The target was the C-type lectin domain of human lymphocyte antigen 75: QFGSCYQFNTQTALSWKEAYVSCQNQGADLLSINSAAELTYLKEKEGIAKIFWIGLNQLYSARGWEWSDHKPLNFLNWDPDRPSAPTIGGSSCARMDAESGLWQSFSCEAQLPYVCR

The starting antibody Fv, with its heavy and light chains each numbered sequentially: VH: EVQLLESGGGLVQPGGSLRLSCAASGFTVKDYAMSWVRQAPGKGLEWVSSIDAYEGSTYYADSVKGRFTISRDNSKNTLYLQMNSLRAEDTAVYYCARSSSEIPGYIDALEVWGQGTTVTVSS VL: QAVLTQPASLSASPGASASLTCTLRSGISVGRRRIYWYQQKPGSPPQYLLRYLSDSSKQQGSGVPSRFSGSKDASANAGILLISGLQSEDEADYYCMIIHNDIGVFGGGTKLTVL

A model of the two together, with the target as the first chain:
């Protein structure tokens, strides 16, 4: 769908960086969401985890928020008042709430399900 | 069973200090956003302070900033509220609350509430 | 100006419906914002009722009857708690809450009387 195969890793919880490496080891990338249509597809997908890592991150603060697959950040769906203001050791990774489709900045050390594409 | 039990309330003079405790069972405090909410006699609910999961960012109502400190001890699975420079208007029942399991880590629906502990600040 | 405004009281008859409003202050849109509702009976802690973002994104609290529902009135910039089929046990204080700037903010509460 949308020119890609999705891998929904609902039974494994990893830190953001571990999830990134896991997707890379499979020849994929941590999910980027590039359109409202793609967002709607993901919200309606049966069996998707309620909360999961997406490839949006600010690990390199000089570059701002970016997708780990380096696609353009042209579509945004942040939760209101997110992302949180940057802090030292703060929330530099993004997760998606599948029910709402909204994205939240969160601690990259948290272990969450993830989606590769 | 998920439960929260507050303690440490009591009578204190203005300018005094008090530390509230909230013992959690059935879940790991570090994995959830936790909040203190208070209710003055005959008044509504007032959010006081929250601490986020993992990195533990803290947030305070303007009315308590600089006087109250939220913290947690993960080894005891307990949330604390250190209250300094207490004033008469701090008199309230103080509730400990845990955010929803649906969006863990950030403040969200306060799904689990303790029974509250009463703080009375009186001269 | 208060962030959330609720009427102080509301009365309705058993079996009727009550519509409780929670109006957000100018500059804070109800649109993409979750509205949370809590019930509190005298002498008890609050109990989570539900949250509402949209018809496709809402959650009923555990054990909360389906006659409690949420909605929004975008033109009034308000969240709505609808209680249908009112019962005497629904007499309580009702609070709305939002998350704003990473903190929870409660409304002043509405005392619902079932006559």
């Amino acid at each position: 769908q949308f020119g890609s195969c999705y891998q929904f890793n609902t039974q494994t919880a990893l830190s953001w960086k571990e999830a990134y490496v896991s997707c890379q080891n499979q020849g994929a990338d941590l999910l980027s969401i590039n359109s409202a249509a793609e967002l709607t597809y993901l919200k309606e997908k049966e069996g998707i985890a309620k909360i999961f890592w997406i490839g949006l991150n600010q690990l390199y603060s000089a570059r701002g928020w970016e997708w780990s697959d380096h696609k353009p950040l042209n579509f945004l769906n942040w939760d209101p008042d997110r992302p949180s203001a940057p802090t030292i050791g703060g929330s530099s990774c993004a997760r998606m709430d599948a029910e709402s489709g909204l994205w939240q900045s969160f601690s990259c050390e948290a272990q969450l399900p993830y989606v590769c594409r | 069973e998920v439960q929260l039990l507050e303690s440490g309330g009591g009578l204190v003079q203005p300018g005094g200090s008090l530390r509230l405790s909230c013992a959690a069972s059935g879940f790991t405090v570090k994995d959830y956003a936790m909040s203190w909410v208070r209710q003055a006699p005959g008044k509504g609910l007032e959010w006081v302070s929250s601490i986020d999961a993992y990195e533990g960012s803290t947030y305070y109502a303007d009315s308590v900033k600089g006087r109250f400190t939220i913290s947690r001890d993960n080894s005891k699975n307990t949330l604390y509220l250190q209250m300094n420079s207490l004033r008469a208007e701090d008199t309230a029942v103080y509730y400990c609350a845990r955010s929803s399991s649906e969006i863990p880590g950030y403040i969200d629906a306060l799904e689990v509430w303790g029974q509250g502990t009463t703080v009375t600040v009186s001269s | 100006q208060a962030v959330l405004t609720q009427p102080a009281s509301l009365s309705a008859s058993p079996g009727a419906s009550a519509s409780l409003t929670c109006t957000l202050r100018s500059g804070i849109s109800v649109g993409r914002r979750r509205i949370y509702w809590y019930q509190q009976k005298p002498g008890s802690p609050p109990q989570y009722l539900l949250r509402y973002l949209s018809d496709s994104s809402k959650q009923q609290g555990s054990g909360v009857p389906s006659r409690f529902s949420g909605s929004k009135d975008a033109s009034a910039n308000a969240g709505i708690l609808l209680i249908s089929g009112l019962q005497s046990e629904d007499e309580a204080d009702y609070y709305c809450m939002i998350i704003h700037n990473d903190i929870g903010v409660f409304g002043g509460g509405t005392k619902l009387t079932v006559l």

All structures and outcomes described here were predicted by computation, and none was measured in an assay.

The first trial combined heavy I103->Q in CDR-H3 with light I99->R and light D102->Q in CDR-L3. Heavy I103 had grazed target I51, R95, D97 and Q104, light I99 had brushed target D81, and light D102 had formed a salt bridge with target R82. The variant showed essentially unchanged predicted binding, so the starting sequence remained the working design. Heavy Q103 packed against target I51 and hydrogen-bonded to D97 and Q104. However, light Q102 lost the salt bridge, and light R99 put a positive charge beside target R82. Gains and losses may have cancelled.

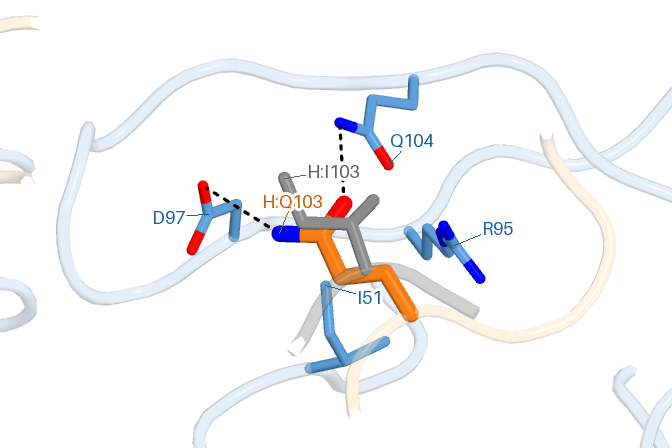
Heavy I103->Q is shown near target I51, R95, D97 and Q104, with the old side chain gray, the new one orange and target residues blue. Throughout, dashed lines are the polar contacts of just the one model drawn; some don't hold up in repeat predictions, and the text doesn't count them.

Heavy P104->D changed a CDR-H3 proline whose backbone hydrogen-bonded to target R95. Set against the working design, its computed binding was slightly inferior, and it was dropped. No reliable bound structure emerged. Proline restricts the backbone, so it may have helped hold the loop in position for that bond.

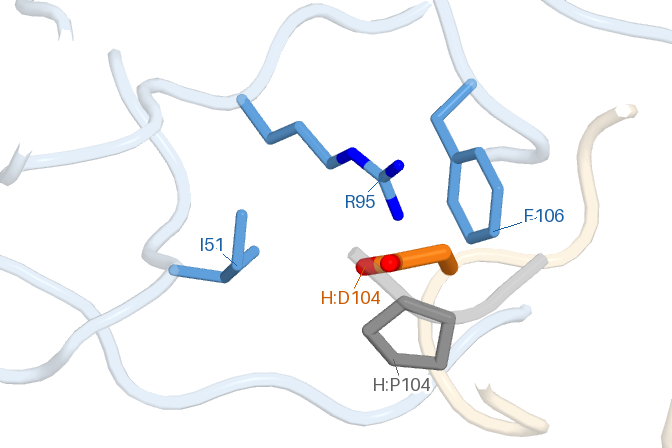
Heavy P104->D is shown with target I51, R95 and F106.

The next trial joined light R51->H in the framework, light L53->S in CDR-L2 and light D102->Y. Light R51 and D102 had formed salt bridges with target E99 and R82, respectively, while light L53 had rested on target S100. Together the mutations pushed predicted binding downward and were discarded. The complex could not be modelled with confidence. Removing complementary charges was a plausible cost, but no single mutation could be blamed.

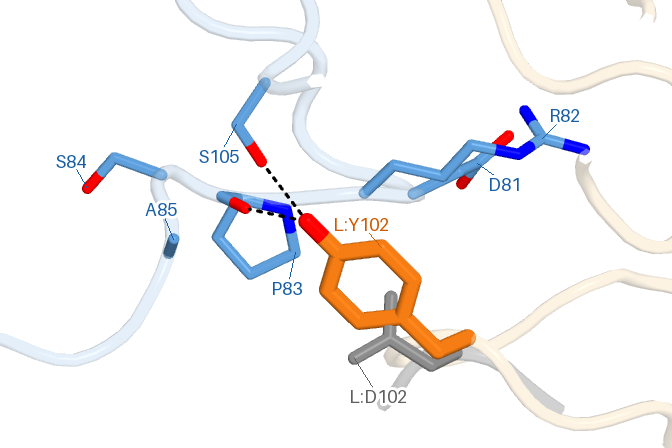
Light D102->Y is shown with target D81 through A85 and S105.

Heavy S57->R in CDR-H2 came with heavy S101->E and heavy I103->Y in CDR-H3. Neither serine had held a steady target contact, and the isoleucine had made only glancing ones. Compared with the working design, predicted binding was judged far better, and all three were carried forward. Heavy R57 hydrogen-bonded to the backbone of target A85, heavy Y103 bonded to target D97 and packed against D97 and Q104, and heavy E101 found no lasting partner. Elsewhere, heavy E55 gained a hydrogen bond to target T87, while light R34 lost its links to target D97 and S100. This trial alone could not apportion the credit.

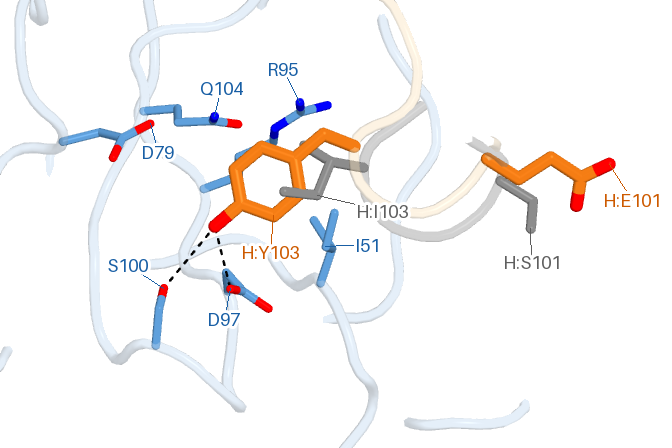
Heavy I103->Y and S101->E are shown with target I51, R95, D97 and Q104.

Heavy Y103->I then restored the original residue, removing the ring that lay against target D97 and Q104. With this reversal, the antibody was predicted to bind slightly more tightly, and it became the working design. Heavy I103 only skimmed target R95 and Q104, while heavy P104 gained packing against target I51. The tyrosine was therefore dispensable, and the earlier gain traced to heavy S57->R, heavy S101->E or both. Its hydrogen bond may not have repaid the cost of taking polar groups out of water.

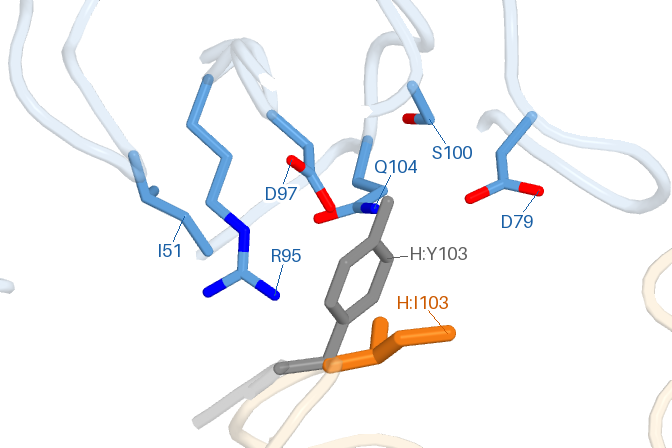
Heavy Y103->I is shown with target I51, R95, D97 and Q104.

Light R32->F, light K58->E and light N101->Q altered all three light CDRs. Light R32 had hydrogen-bonded to the backbone of target W78, light K58 had grazed target E99, and the light N101 backbone had bonded to target D81. The variant showed greatly reduced predicted binding and was set aside. The new residues made only marginal contact with target P80, E99 and D81, respectively. The lost hydrogen bonds, or an added acid near target E99, could have contributed.

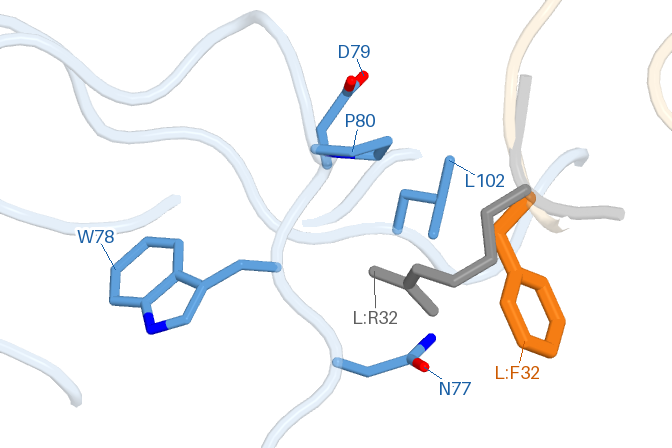
Light R32->F is shown with target N77 through P80 and L102.

Light R33->K exchanged one positive side chain for another in CDR-L1, where the arginine had lain against target P80. Beside the working design, its modelled binding was far inferior, so arginine stayed. There was no trustworthy pose to inspect. Charge alone seemed insufficient, and arginine's longer reach or flat guanidinium group may have mattered.

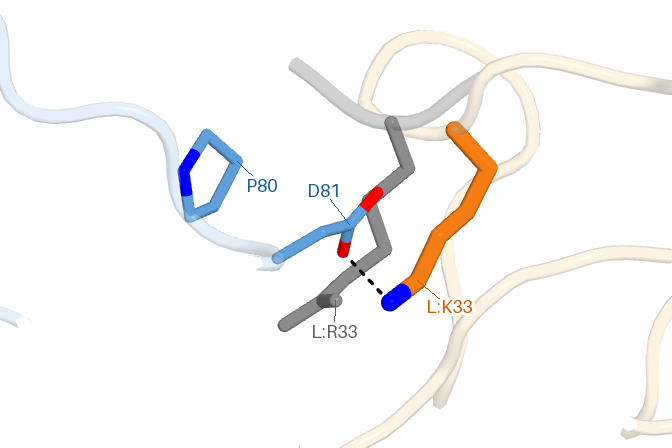
Light R33->K is shown with target P80 and D81.

Next door, light R32->S shortened the side chain that reached the backbone of target W78. This sent predicted binding sharply downward and was not kept. The binding geometry was uncertain, but serine is uncharged and was probably too short to replace the arginine's hydrogen bond.

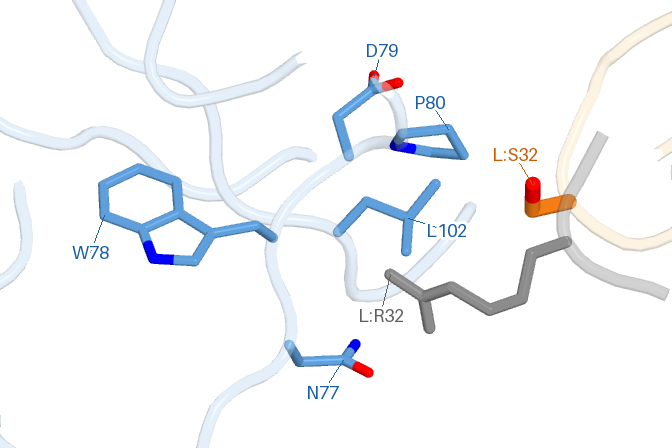
Light R32->S is shown with target N77 through P80 and L102.

Heavy E102->M in CDR-H3 was tried with light R34->N in CDR-L1 and light S57->N in CDR-L2. Heavy E102 had paired with target K50 while sitting near the like-charged E99. Light R34 had paired with target D79, and light S57 had hydrogen-bonded to target E99 and packed against E99 and S100. Predicted binding was judged far worse, and the working design stood. No dependable placement resulted. Lost salt bridges or crowding at light 57 were possible causes that this trial could not separate.

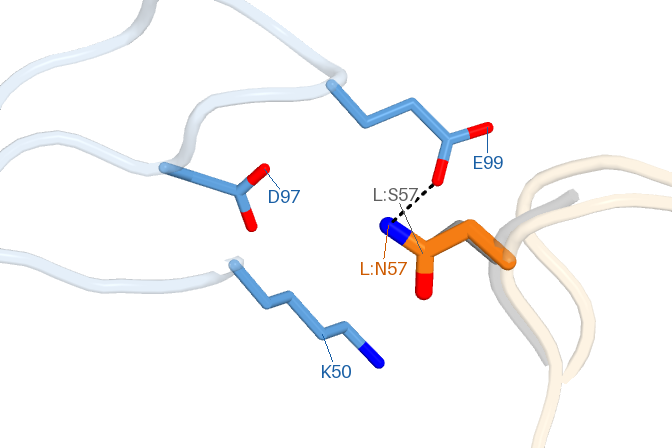
Light S57->N is shown with target K50, D97 and E99, with the old binder laid onto the new pose.

Heavy S100->T added a methyl group to a CDR-H3 residue with no stable target contact. With it, the antibody was expected to bind more loosely, so serine was retained. The threonine also stayed clear of the target, but contacts shifted elsewhere: heavy I103 gained packing, while heavy E102 lost target K50 and light R32 lost target W78. The branched side chain may have acted indirectly, by reshaping the loop.

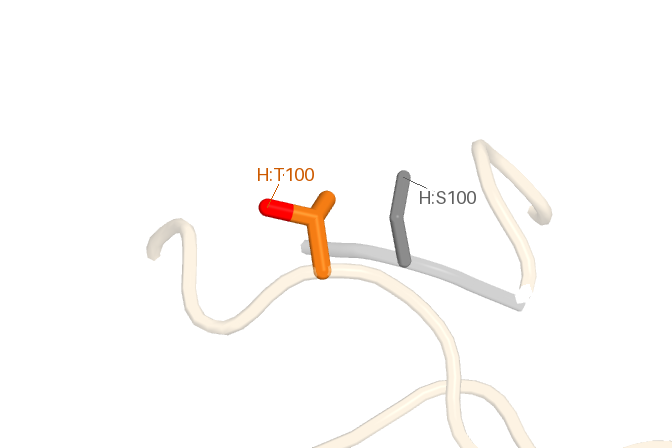
Heavy S100->T is shown with no target residue close enough to draw.

Light R32->K put lysine at the position that bonded to the backbone of target W78. The variant showed about the same predicted binding and was not adopted. Light K32 hydrogen-bonded to target N77 and packed against P80. Taken with the serine and phenylalanine trials, this suggested that a long, positive hydrogen-bond donor mattered more than its exact partner.

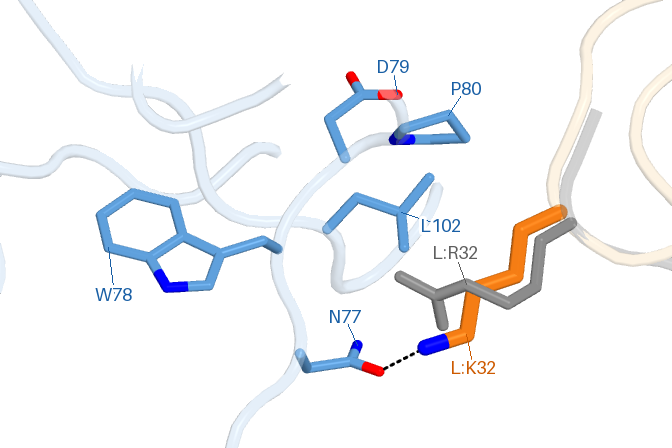
Light R32->K is shown with target N77 through P80 and L102.

Heavy Y54->F removed the hydroxyl from a CDR-H2 ring resting on target F106 and S107. Its computed binding was practically indistinguishable from that of the working design, which kept tyrosine. Phenylalanine preserved the same packing, implying that the hydroxyl added little.

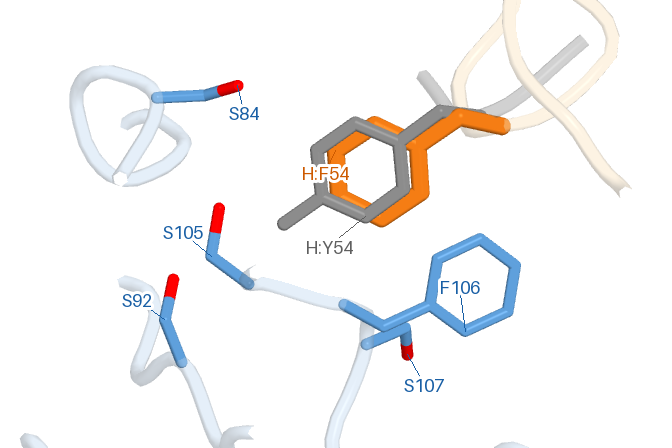
Heavy Y54->F is shown with target S84, S92 and S105 through S107.

Another trial combined heavy R57->L, heavy P104->Y and light D102->W. The arginine had bonded to the backbone of target A85, the proline had engaged target I51 and R95, and the aspartate had paired with target R82. The set moved predicted binding downward and was rejected. Heavy L57 merely brushed target G90. Heavy Y104 kept the proline's contacts and added a bond to target D97, while light W102 spread over target R82, P83 and A85 and bonded to the target backbone. These additions may not have offset losing the arginine's bond and the salt bridges to target R82 and K50.

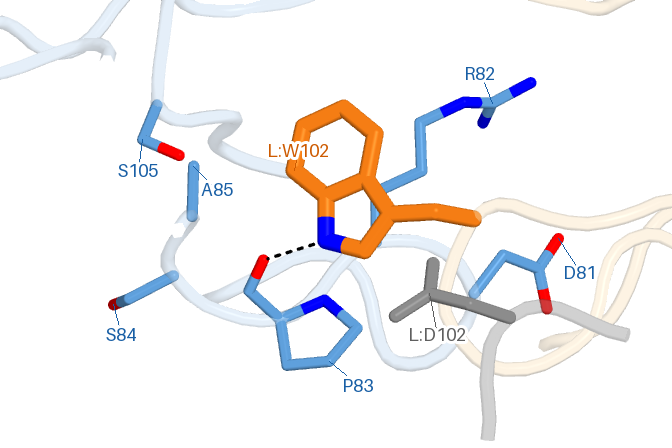
Light D102->W is shown with target D81 through A85 and S105.

Heavy I103->F, light R33->F and light S57->T came next. The old residues had, respectively, skimmed target R95 and Q104, leaned on target P80, and sat against target E99 and S100. Modelled binding was judged far worse than the working design's, and none was kept. The pose was too uncertain to interpret. Given the earlier lysine result, losing light R33 was a reasonable suspect, though the other mutations could have contributed.

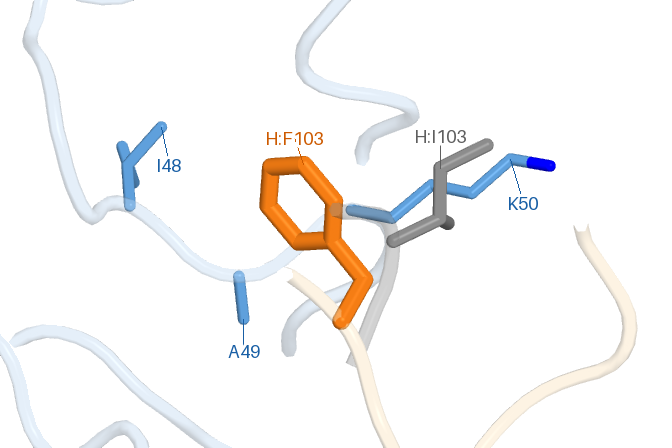
Heavy I103->F is shown with target I48, A49 and K50, with the old binder laid onto the new pose.

Light G31->D introduced an acid at a CDR-L1 position without a persistent target contact. The antibody was predicted to bind much as before, and glycine stayed. The aspartate found no partner either. Light R33 lost its packing on target P80, suggesting that this contact alone did not explain the need for that arginine.

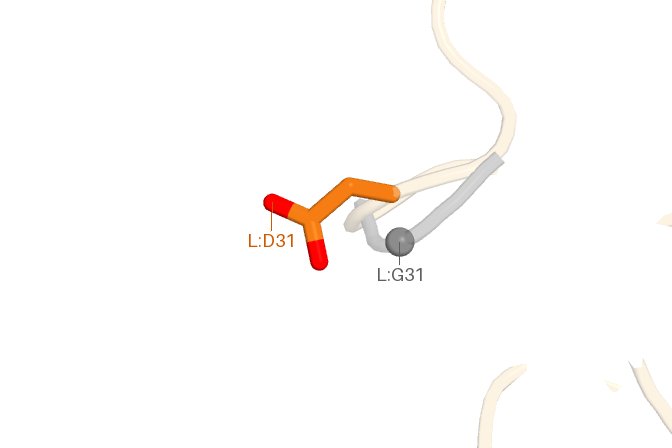
Light G31->D is shown with no target residue close enough to draw.

Heavy Y106->E replaced a CDR-H3 tyrosine that packed against target R82 and F106 and hydrogen-bonded to both the backbone and side chain of target S105. The variant showed severely reduced predicted binding and was discarded. No convincing complex was obtained. Glutamate lacks the broad aromatic surface and is costly to bury, which probably made it a poor substitute.

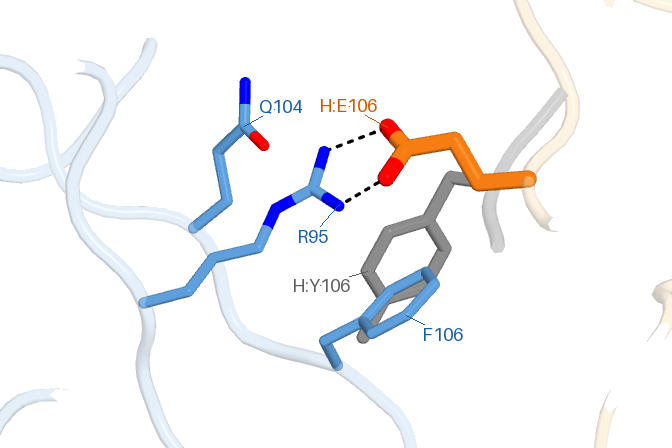
Heavy Y106->E is shown with target R95, Q104 and F106, with the old binder laid onto the new pose.

Heavy I103->L moved the branch point of a side chain that lightly touched target R95 and Q104. Against the working design, its predicted binding was slightly superior, and leucine was carried forward. It grazed the same residues and also target D79. A subtly better fit was possible, but such faint contacts did not explain the gain.

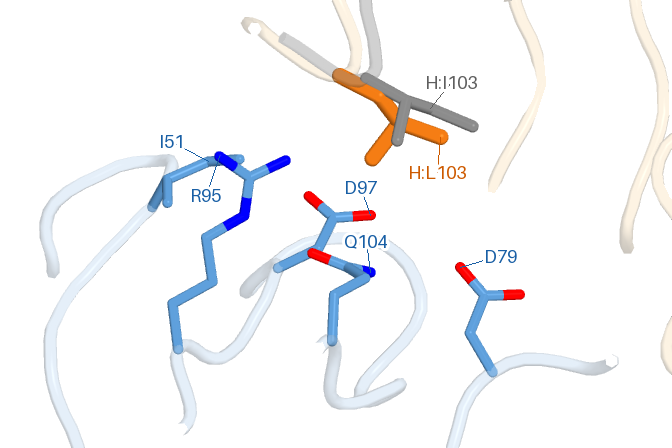
Heavy I103->L is shown with target I51, D79, R95, D97 and Q104.

Light S57->R placed a long, positive side chain where serine had bonded to target E99 and nestled against E99 and S100. It drove predicted binding steeply downward and was dropped. The antibody could not be placed reliably. Although arginine could in principle pair with target E99, there may have been too little room for it.

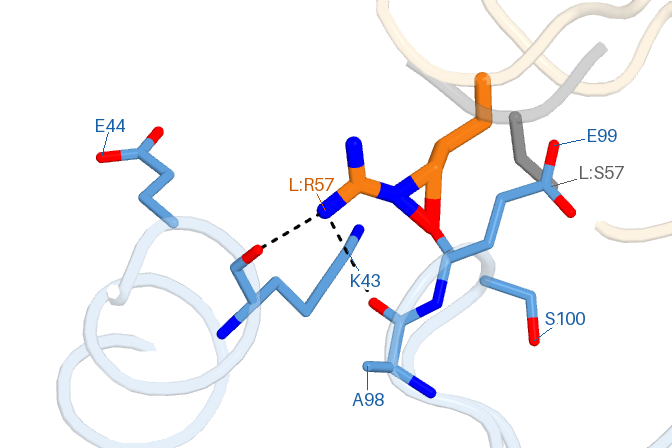
Light S57->R is shown with target K43, E44 and A98 through S100.

Light S57->A removed the hydroxyl that bonded to target E99. Computed binding was judged roughly equivalent, and the working design kept serine. Alanine still packed against target E99 and S100. Small size thus seemed more important than the hydrogen bond, consistent with the arginine result and with the combinations containing asparagine or threonine.

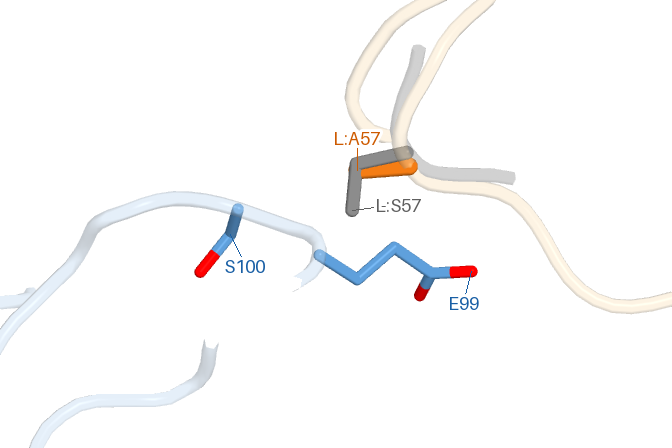
Light S57->A is shown with target E99 and S100.

The best design overall carried heavy S57->R, heavy S101->E and heavy I103->L, with the light chain unchanged: VH: EVQLLESGGGLVQPGGSLRLSCAASGFTVKDYAMSWVRQAPGKGLEWVSSIDAYEGRTYYADSVKGRFTISRDNSKNTLYLQMNSLRAEDTAVYYCARSSEELPGYIDALEVWGQGTTVTVSS VL: QAVLTQPASLSASPGASASLTCTLRSGISVGRRRIYWYQQKPGSPPQYLLRYLSDSSKQQGSGVPSRFSGSKDASANAGILLISGLQSEDEADYYCMIIHNDIGVFGGGTKLTVL

Its predicted binding was far better than that of the starting design, and its interface was modelled with moderate confidence.

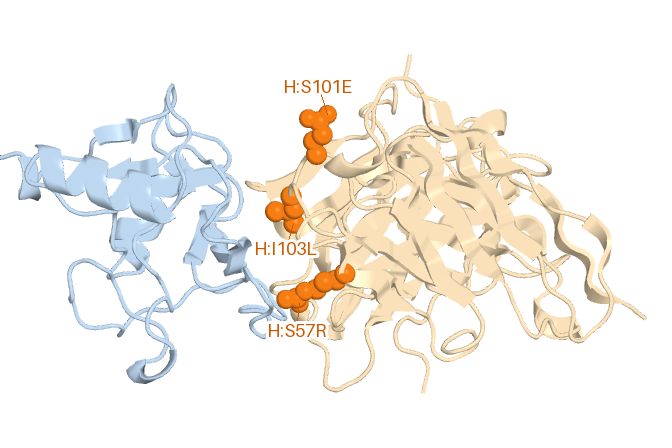
The whole final complex is shown with the target pale blue, the binder pale orange and the side chains that differ from the start as orange spheres.

For this target, the predictions favored a light chain with complementary charges: light R33 facing target D81, light R34 facing target D79 and D97, light R51 facing target E99, and light D102 facing target R82. Single mutations supported arginine specifically at light 33, arginine or lysine at light 32, and a small serine or alanine at light 57. The evidence for light 34, 51 and 102 was weaker, because they were changed only in combinations.

On the heavy chain, the predictions favored an aromatic ring at 54 against target F106 and S107, proline at 104 beside target I51 and R95, and tyrosine at 106 against target R82 and Q104 through F106. Heavy R57, which reached target A85 and T87, and heavy E101 were favored as a pair, while heavy E102 supplied a salt bridge to target K50. At heavy 103, leucine held a slight edge despite its sparse contacts. The changes to avoid were shortening light 32 to serine, replacing light R33, adding bulk at light 57, branching at heavy 100, and placing an acid at heavy 106 or, less seriously, heavy 104.